# A nanobody against the tellurite resistance protein TerB

The starting design was a nanobody (VHH) that lay mainly on helices and loops of TerB from Halomonas, possibly a single domain of that protein.

Target sequence: MIDSIQRFFNDFMVTEAGGKAATAPTLELATAALLFEVARADYHLDDSEVALLRDQLRRRFALEETDLDELLRLAREEAESAVDHYQFVSLVKEHFDYAQRCELVRMMWSLSLADGEQHHLEEHRIRRLAELLHVSHSDFIRAKLQVQEGTAD

Starting binder: QVQLVETGGGLVQAGGSLRLSCAASGSISRINSYGWFRQAPGKEREFVATILSYNGNTYYADSVKGRFTISRDNGKNMVYLQMHSLKPEDTAIYYCAASRLSAYDYSIWYNYWGQGTQVTVSS

The two are predicted to dock like this:
Amino acid sequence: MIDSIQRFFNDFMVTEAGGKAATAPTLELATAALLFEVARADYHLDDSEVALLRDQLRRRFALEETDLDELLRLAREEAESAVDHYQFVSLVKEHFDYAQRCELVRMMWSLSLADGEQHHLEEHRIRRLAELLHVSHSDFIRAKLQVQEGTAD
Amino acid sequence: QVQLVETGGGLVQAGGSLRLSCAASGSISRINSYGWFRQAPGKEREFVATILSYNGNTYYADSVKGRFTISRDNGKNMVYLQMHSLKPEDTAIYYCAASRLSAYDYSIWYNYWGQGTQVTVSS
């Protein structure tokens, strides 16, 4: 699963970039998979929600459109498979510093509040993920307030 | 860990050119992007340019497009910012940064930072 992603990007970078790549974008996949987990909280994931998630990733990470499309396809498949999401949380905890984990929680709020309405199931999901990411309750709340005030971006 | 050291800053007349260099050392195999940011007195740090390791693509702030070029030296751990047509508003401390992600213009996604080099553009 993560190994499939790394093989895909490693093959692409070895053959397309003319040499060995420094890293595969597995951290971007983990980020996308956790965002899909939030978006699926109400049992529906439609094209408008995928478009919002895509826009968040495009605004934060420099990925070519085709790489972003493939990343989102793989992340959606991982989120839908009912596989234990602990592996993505673990990857993020290992490689993101605290400020970056807080920023991930802020991205989750940005996705959930995009239509200006509260979604209690999504809020519960974000809270659980923030706890697993070791983000404090005060920073979890601060992230929500930052998104509601429109100062986060 | 990763260490970044900038050189090449200085005083230049408006319309002039400078090239900044950033030497990267340490555990750089996991770095997927290098960027330049700048901070003018009394302002927040702002994005200038980024270059990706995995595909070589480059991205620029609108304010510097067509005037600045970011590049890497193949086989060496050097990142450059070539600056042309410099303006007084380009006066700032310029920072080299590195990320383990395909980072873009959000400074929070850059894990490592240099100490900065001063660029001053006189009118």

Numbering runs sequentially along each chain rather than by an antibody scheme. In CDR3, the binder's L101 and W109 both rested on target F61 and F96, while CDR2 reached target F12, A62, E64 and D67. All structures here were predicted, and every verdict on binding was computed from them rather than measured. Each variant was built on and compared with the best design so far, called the parent. Mutations are always in the binder, and the residues they touch are the target's.

## CDR3 and its CDR2 neighbours

The first variant combined L101F and W109Y. L101 had touched L27, E28, F61 and F96, and W109 had touched F61, F96, Q100, E103 and M107. This variant was predicted to bind far more weakly than the parent. No reliable pose emerged; reshaping both side chains on one hydrophobic patch may have spoiled the fit.

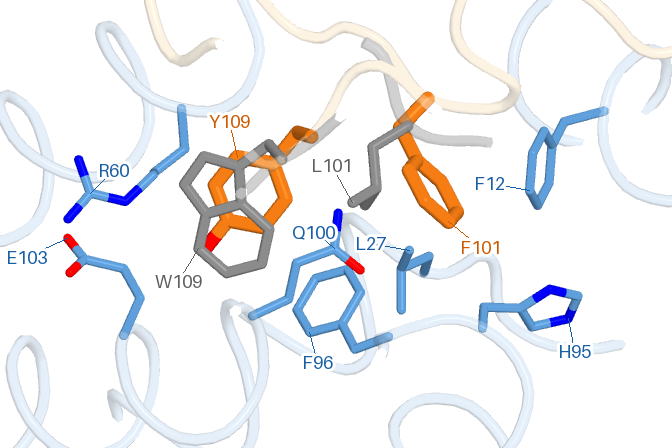
W109Y and L101F near target L27, F96, Q100 and E103, with old side chains gray, new ones orange and target residues blue. Only one of the repeated predictions is pictured each time, with dashes for its possible hydrogen bonds; some don't hold up in repeat predictions, and the text doesn't count them.

Next came N57K, R100Y and Y110K. N57 had hydrogen-bonded to E64, R100 had grazed T23, L27 and H95, and Y110 had brushed target Q100. In the prediction, the set underperformed the parent. Its placement was uncertain, leaving no contacts to explain the loss.

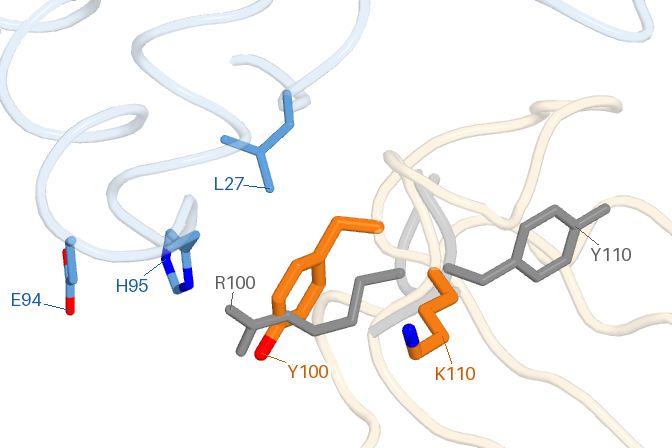
R100Y and Y110K with target L27, E94 and H95.

L101D and Y104F changed the leucine on the hydrophobic patch and a tyrosine lying on F61 and A62. What they produced was much weaker predicted binding, without a dependable pose. A carboxylate among nonpolar residues and beside E28 was the likelier problem, though it was not tested alone.

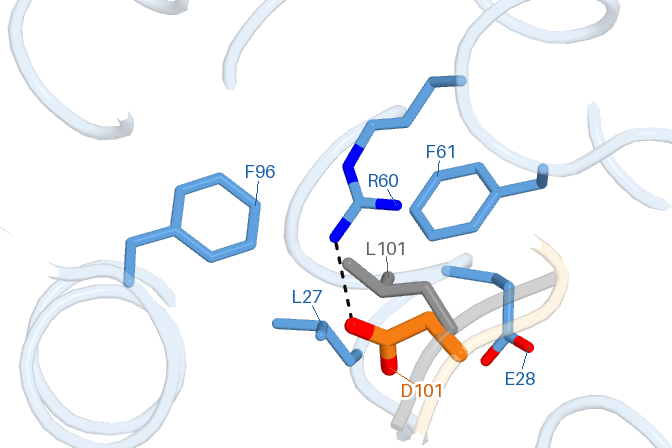
L101D with target L27, E28, F61 and F96.

L52F and Y106T replaced residues that had leaned on A62 and R60, respectively. The variant's computed affinity was far lower than the parent's. The model could not place it convincingly, so crowding at 52 and lost packing at 106 both remained guesses.

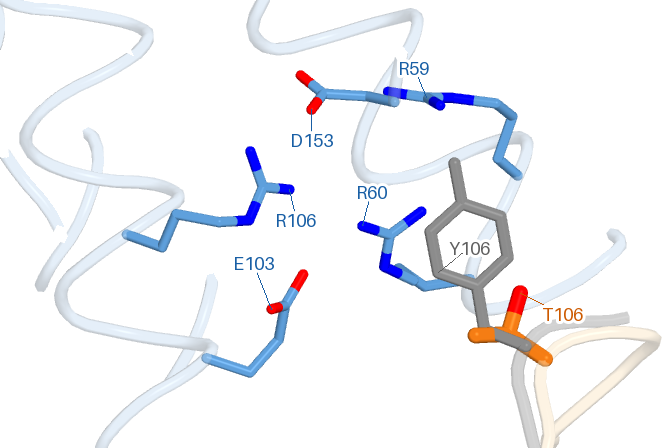
Y106T with target R59, R60 and E103.

## CDR3 along target R58 to L63

Y104K was paired with I108V. Y104 had covered F61 and A62, while I108 had touched A99 and E103 and hydrogen-bonded through its backbone to Q100. With these mutations, the modelled association improved, and the variant became the parent. K104 kept the packing and added a hydrogen bond to the R58 backbone; V108 kept the isoleucine's contacts and also packed against Q100. Binder Y54 lost its packing on D67. Lysine probably suited a site offering both a surface for its aliphatic stem and a carbonyl for its amine, although either mutation could have contributed.

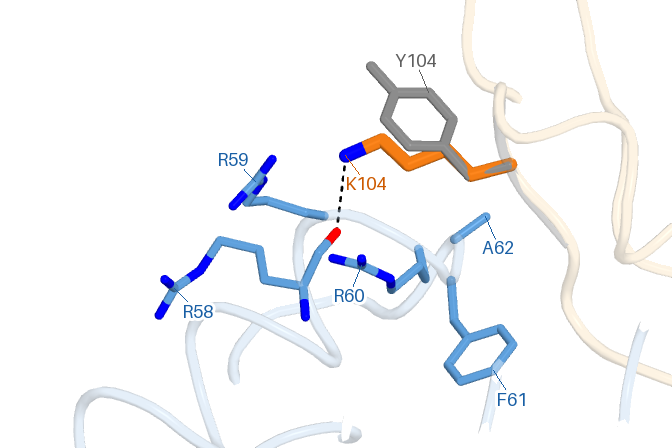
Y104K with target R58, R60, F61 and A62.

L101F returned with Y106R. L101 still sat on the hydrophobic patch, and Y106 now lay against E103. The variant was expected to bind more weakly than the parent. F101 kept the leucine's partners and reached Q100. The new arginine formed a salt bridge with E103 and a hydrogen bond to the D153 backbone, but came close to the target's own R60 and R106. Repulsion may have outweighed those gains, or phenylalanine may have been too bulky.

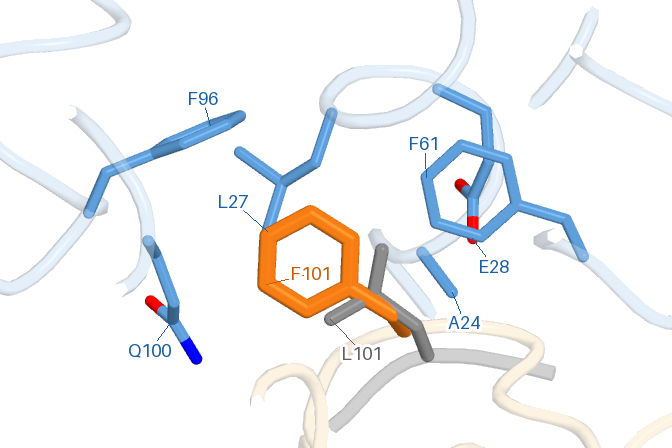
L101F with target L27, F61, F96 and Q100.

Y59F and S102D followed. Y59 had rested on A62; S102 had hydrogen-bonded to E28 through side chain and backbone, and backbone to backbone with A62. The pair fell far short of the parent in predicted binding and gave no trustworthy pose. Aspartate facing E28 would plausibly be repelled, though the missing Y59 hydroxyl could also have mattered.

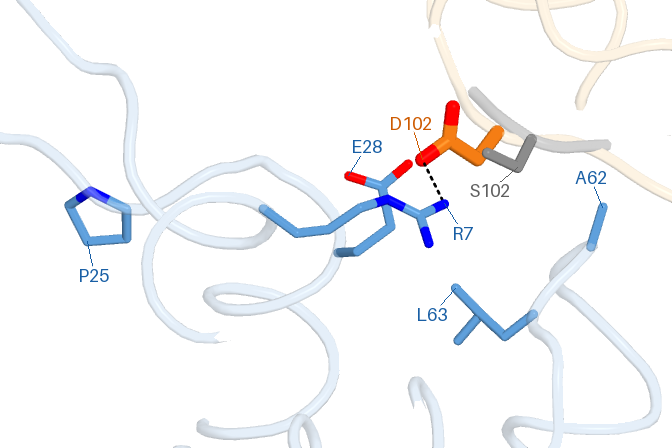
S102D with target P25, E28, A62 and L63.

S53L and S102V changed a serine with no steady contact and the serine bonded to E28 and A62. The result was tighter computed binding, and both were carried forward. V102 kept the backbone bonds and traded the side-chain bond for packing on A62 and L63, while L53 only grazed A22. Binder Y54 gained contacts with F12, L63 and the E64 backbone, although K104 lost its bond to R58. The serine hydroxyl was evidently dispensable, and nonpolar packing may have served better.

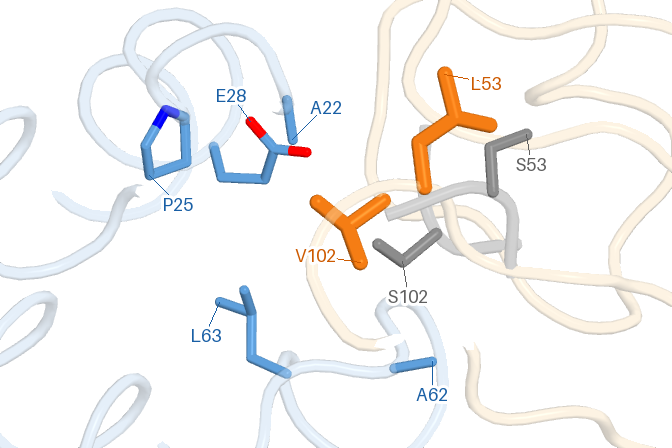
S102V and S53L with target A22, E28, A62 and L63.

## Y54 and the surface around target H95 and Q100

Y54F came with W109E. Y54 had packed on F12 and L63 and hydrogen-bonded to D67 and the E64 backbone; W109 had spanned R60, F61, F96, Q100, E103 and M107. Predicted affinity was much lower than the parent's, and the pose was unresolved. Replacing a broad indole with an acid beside E103 looked costly, but the tyrosine's hydroxyl was lost too.

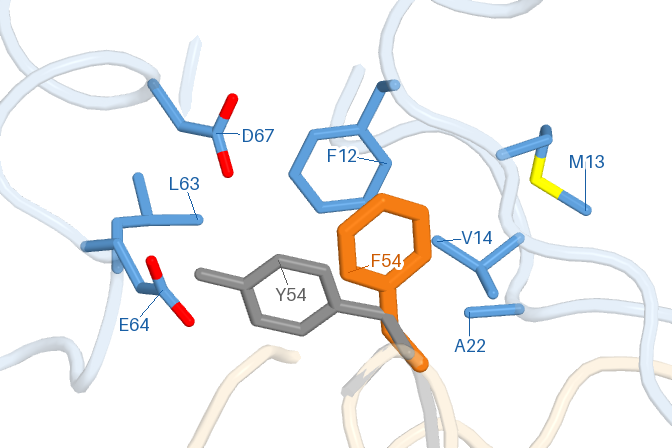
Y54F, laid onto the parent's pose, with target F12, L63, E64 and D67.

R100G and L101I altered an arginine that now packed on and hydrogen-bonded to H95, and the leucine on the hydrophobic patch. With them, the modelled association deteriorated. G100 made no steady contact, I101 kept L27, E28 and F61 but missed F96, and binder W109 lost M107. Thinner packing was a plausible cause, and glycine may also have loosened the loop.

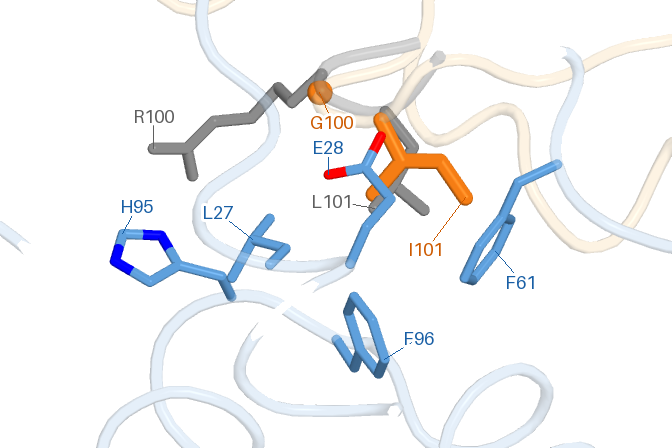
L101I and R100G with target L27, F61, H95 and F96.

V108S and N111D both changed partners of target Q100. V108 had packed on it, A99 and E103, and both V108's backbone and N111 had hydrogen-bonded to it. Binding was predicted to be far weaker than the parent's, with no credible pose. Serine offered less nonpolar surface, and aspartate brought charge toward target D97; either might have hurt.

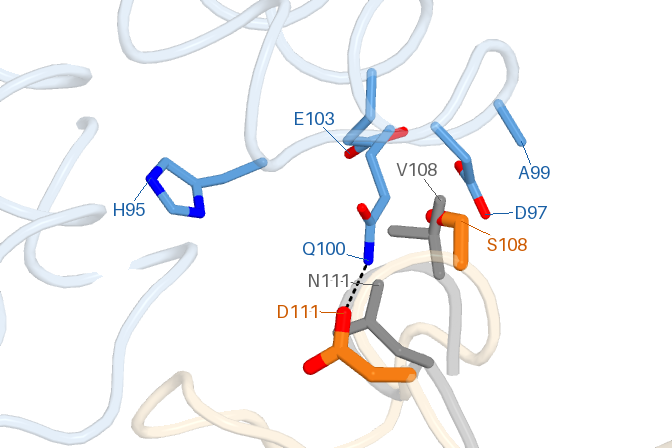
V108S and N111D with target D97, A99, Q100 and E103.

N111D was then combined with N57Y, at an asparagine that by now only skimmed E64. This set also greatly underperformed the parent in the prediction. D111 kept the bond to Q100, while Y57 found no steady partner. Elsewhere, binder Y54 lost L63, R100 lost its bond to H95, and L101 lost F61. Two large losses cast suspicion on the aspartate, without isolating it.

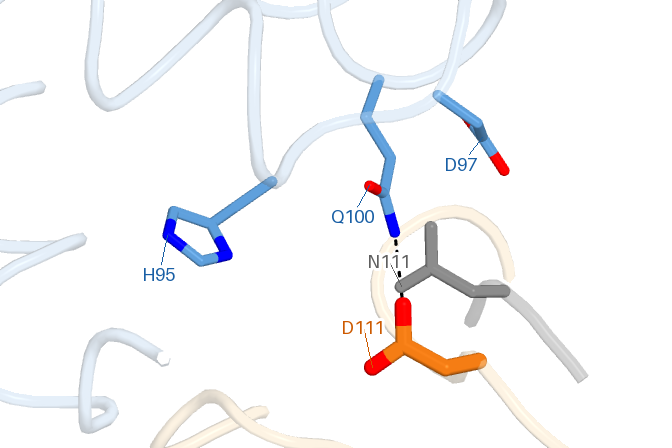
N111D with target H95, D97 and Q100.

S29G, R100V and L101V came together. S29 had bonded through its backbone to T23, R100 had engaged H95, and L101 had covered L27, E28, F61 and F96. They produced tighter predicted binding and made the new parent. G29 kept its backbone bond, V100 packed on L27, and V101 retained all the leucine's partners. Binder R30 took over packing on H95, though V102 lost packing on A62. Compact valines may have seated the loop better; unlike the glycine and isoleucine pair, they kept a side chain at 100 and contact with F96.

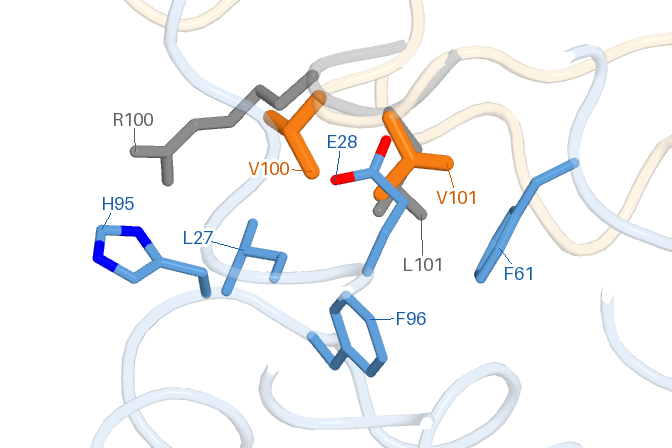
L101V and R100V with target L27, F61, H95 and F96.

## The edge beside target F12 and T23

Y54R was paired with V102I. Y54 had packed on F12, L63 and D67 and bonded to D67 and the E64 backbone; V102 had packed on E28 and L63, with backbone bonds to E28 and A62. Computed affinity fell far below the parent's. R54 kept F12 and formed a salt bridge with D67, but lost L63 and E64. I102 kept the backbone bonds and shifted its packing to A62, while binder G29 and N32 let go of T23. The salt bridge apparently could not offset these losses.

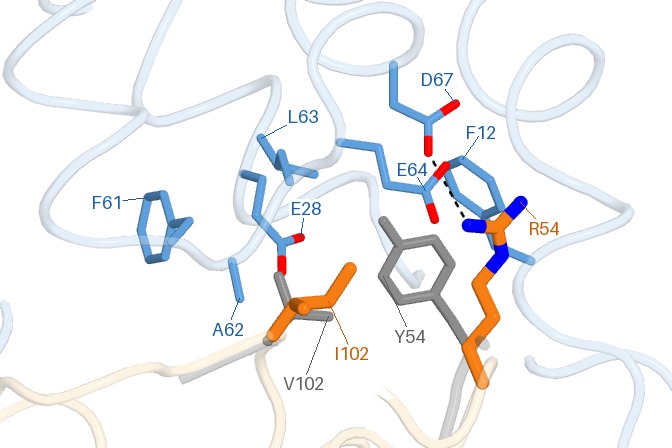
Y54R and V102I with target F12, A62, L63 and D67.

I31M and V102Y changed an isoleucine with no steady contact and the valine against E28 and L63. The modelled association improved, and both were kept. Y102 preserved the backbone bonds, packed on F12, T23 and P25, and hydrogen-bonded to the T23 backbone. Binder G29 lost its bond to T23, and Y54 lost L63. Since M31 made no steady contact either, the tyrosine's longer reach was the likelier, though unproven, explanation.

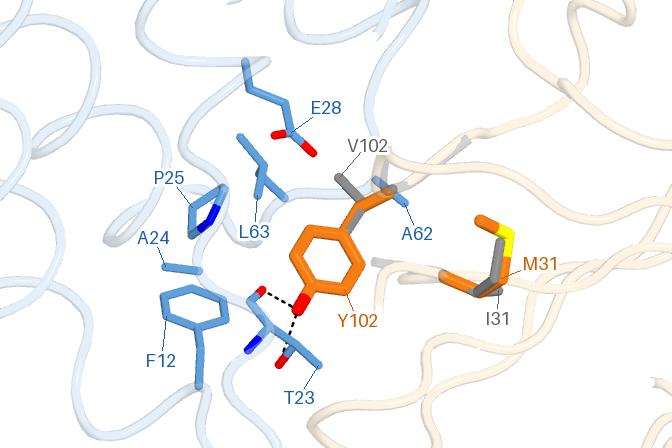
V102Y and I31M with target F12, T23, P25 and E28.

Y54K and V108E replaced the tyrosine touching F12 and bonded to D67, and the valine on A99, Q100 and E103. The variant was expected to bind much more weakly than the parent. K54 kept only F12, and E108 only the backbone bond to Q100. Binder Y102 gained L63, but N32 lost packing on T23 and K104 released R60. Lysine did not pair with D67, and glutamate probably sat poorly beside E103.

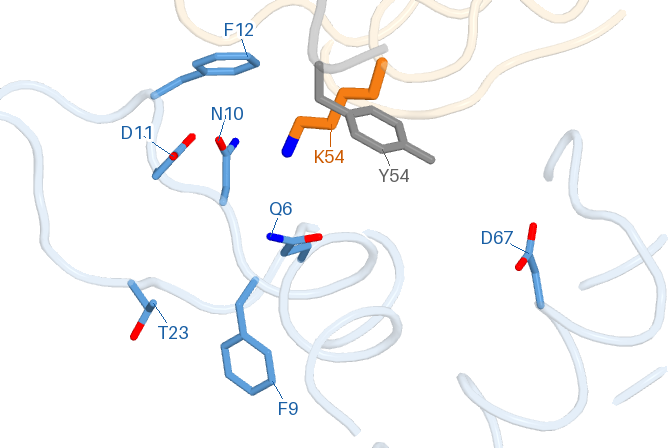
Y54K with target F12, T23 and D67.

L52Y and Y54L changed the leucine on A62 and that same tyrosine. The pair underperformed the parent in the prediction. Y52 still touched A62, but L54 left F12 and D67 for T23; binder Y59 lost A62, and W109 lost R60. Leucine's lack of both ring and hydroxyl may account for the decline.

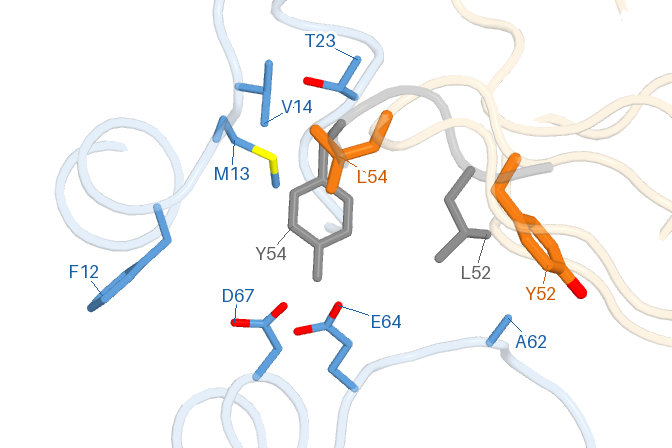
Y54L and L52Y with target F12, T23, A62 and D67.

## What the TerB surface favored

The best design was the I31M and V102Y variant, which had a confidently modelled interface and was predicted to bind far better than the start. Overall it carried S29G, I31M, S53L, R100V, L101V, S102Y, Y104K and I108V.

Final binder: QVQLVETGGGLVQAGGSLRLSCAASGSIGRMNSYGWFRQAPGKEREFVATILLYNGNTYYADSVKGRFTISRDNGKNMVYLQMHSLKPEDTAIYYCAASVVYAKDYSVWYNYWGQGTQVTVSS

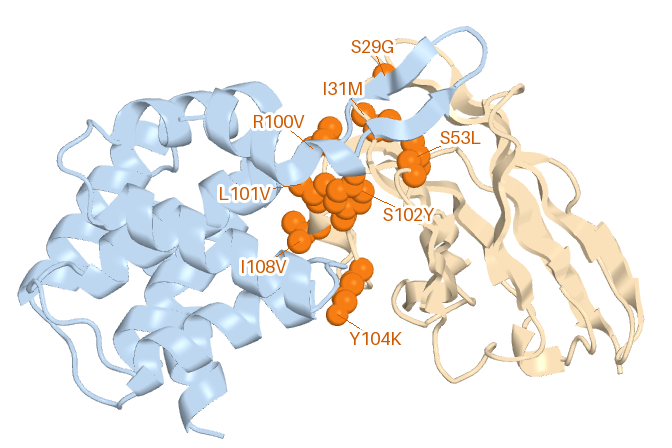
The final complex, with the target pale blue, the binder pale orange and side chains differing from the start as orange spheres.

No mutation was tested alone, so these preferences are inferences. The predictions favored compact nonpolar side chains at binder positions 100 and 101, against target L27, F61 and F96, with tryptophan at 109 covering the adjoining surface and valine at 108 by target A99 and Q100. Position 102 did best with its backbone bonded to target E28 and A62 and a tyrosine reaching F12, T23 and P25. Lysine suited 104, along target R58 to A62. Tyrosine was preferred at 54, where every replacement belonged to a losing variant, presumably because it could both pack on target F12 and bond to D67.

The predictions disfavored acids at binder positions 101, 102, 108, 109 and 111, near target E28, D97 or E103, and phenylalanine at 101. Arginine at 54 or 106 was also disfavored: each made a salt bridge, yet each variant was predicted to bind more weakly than its parent.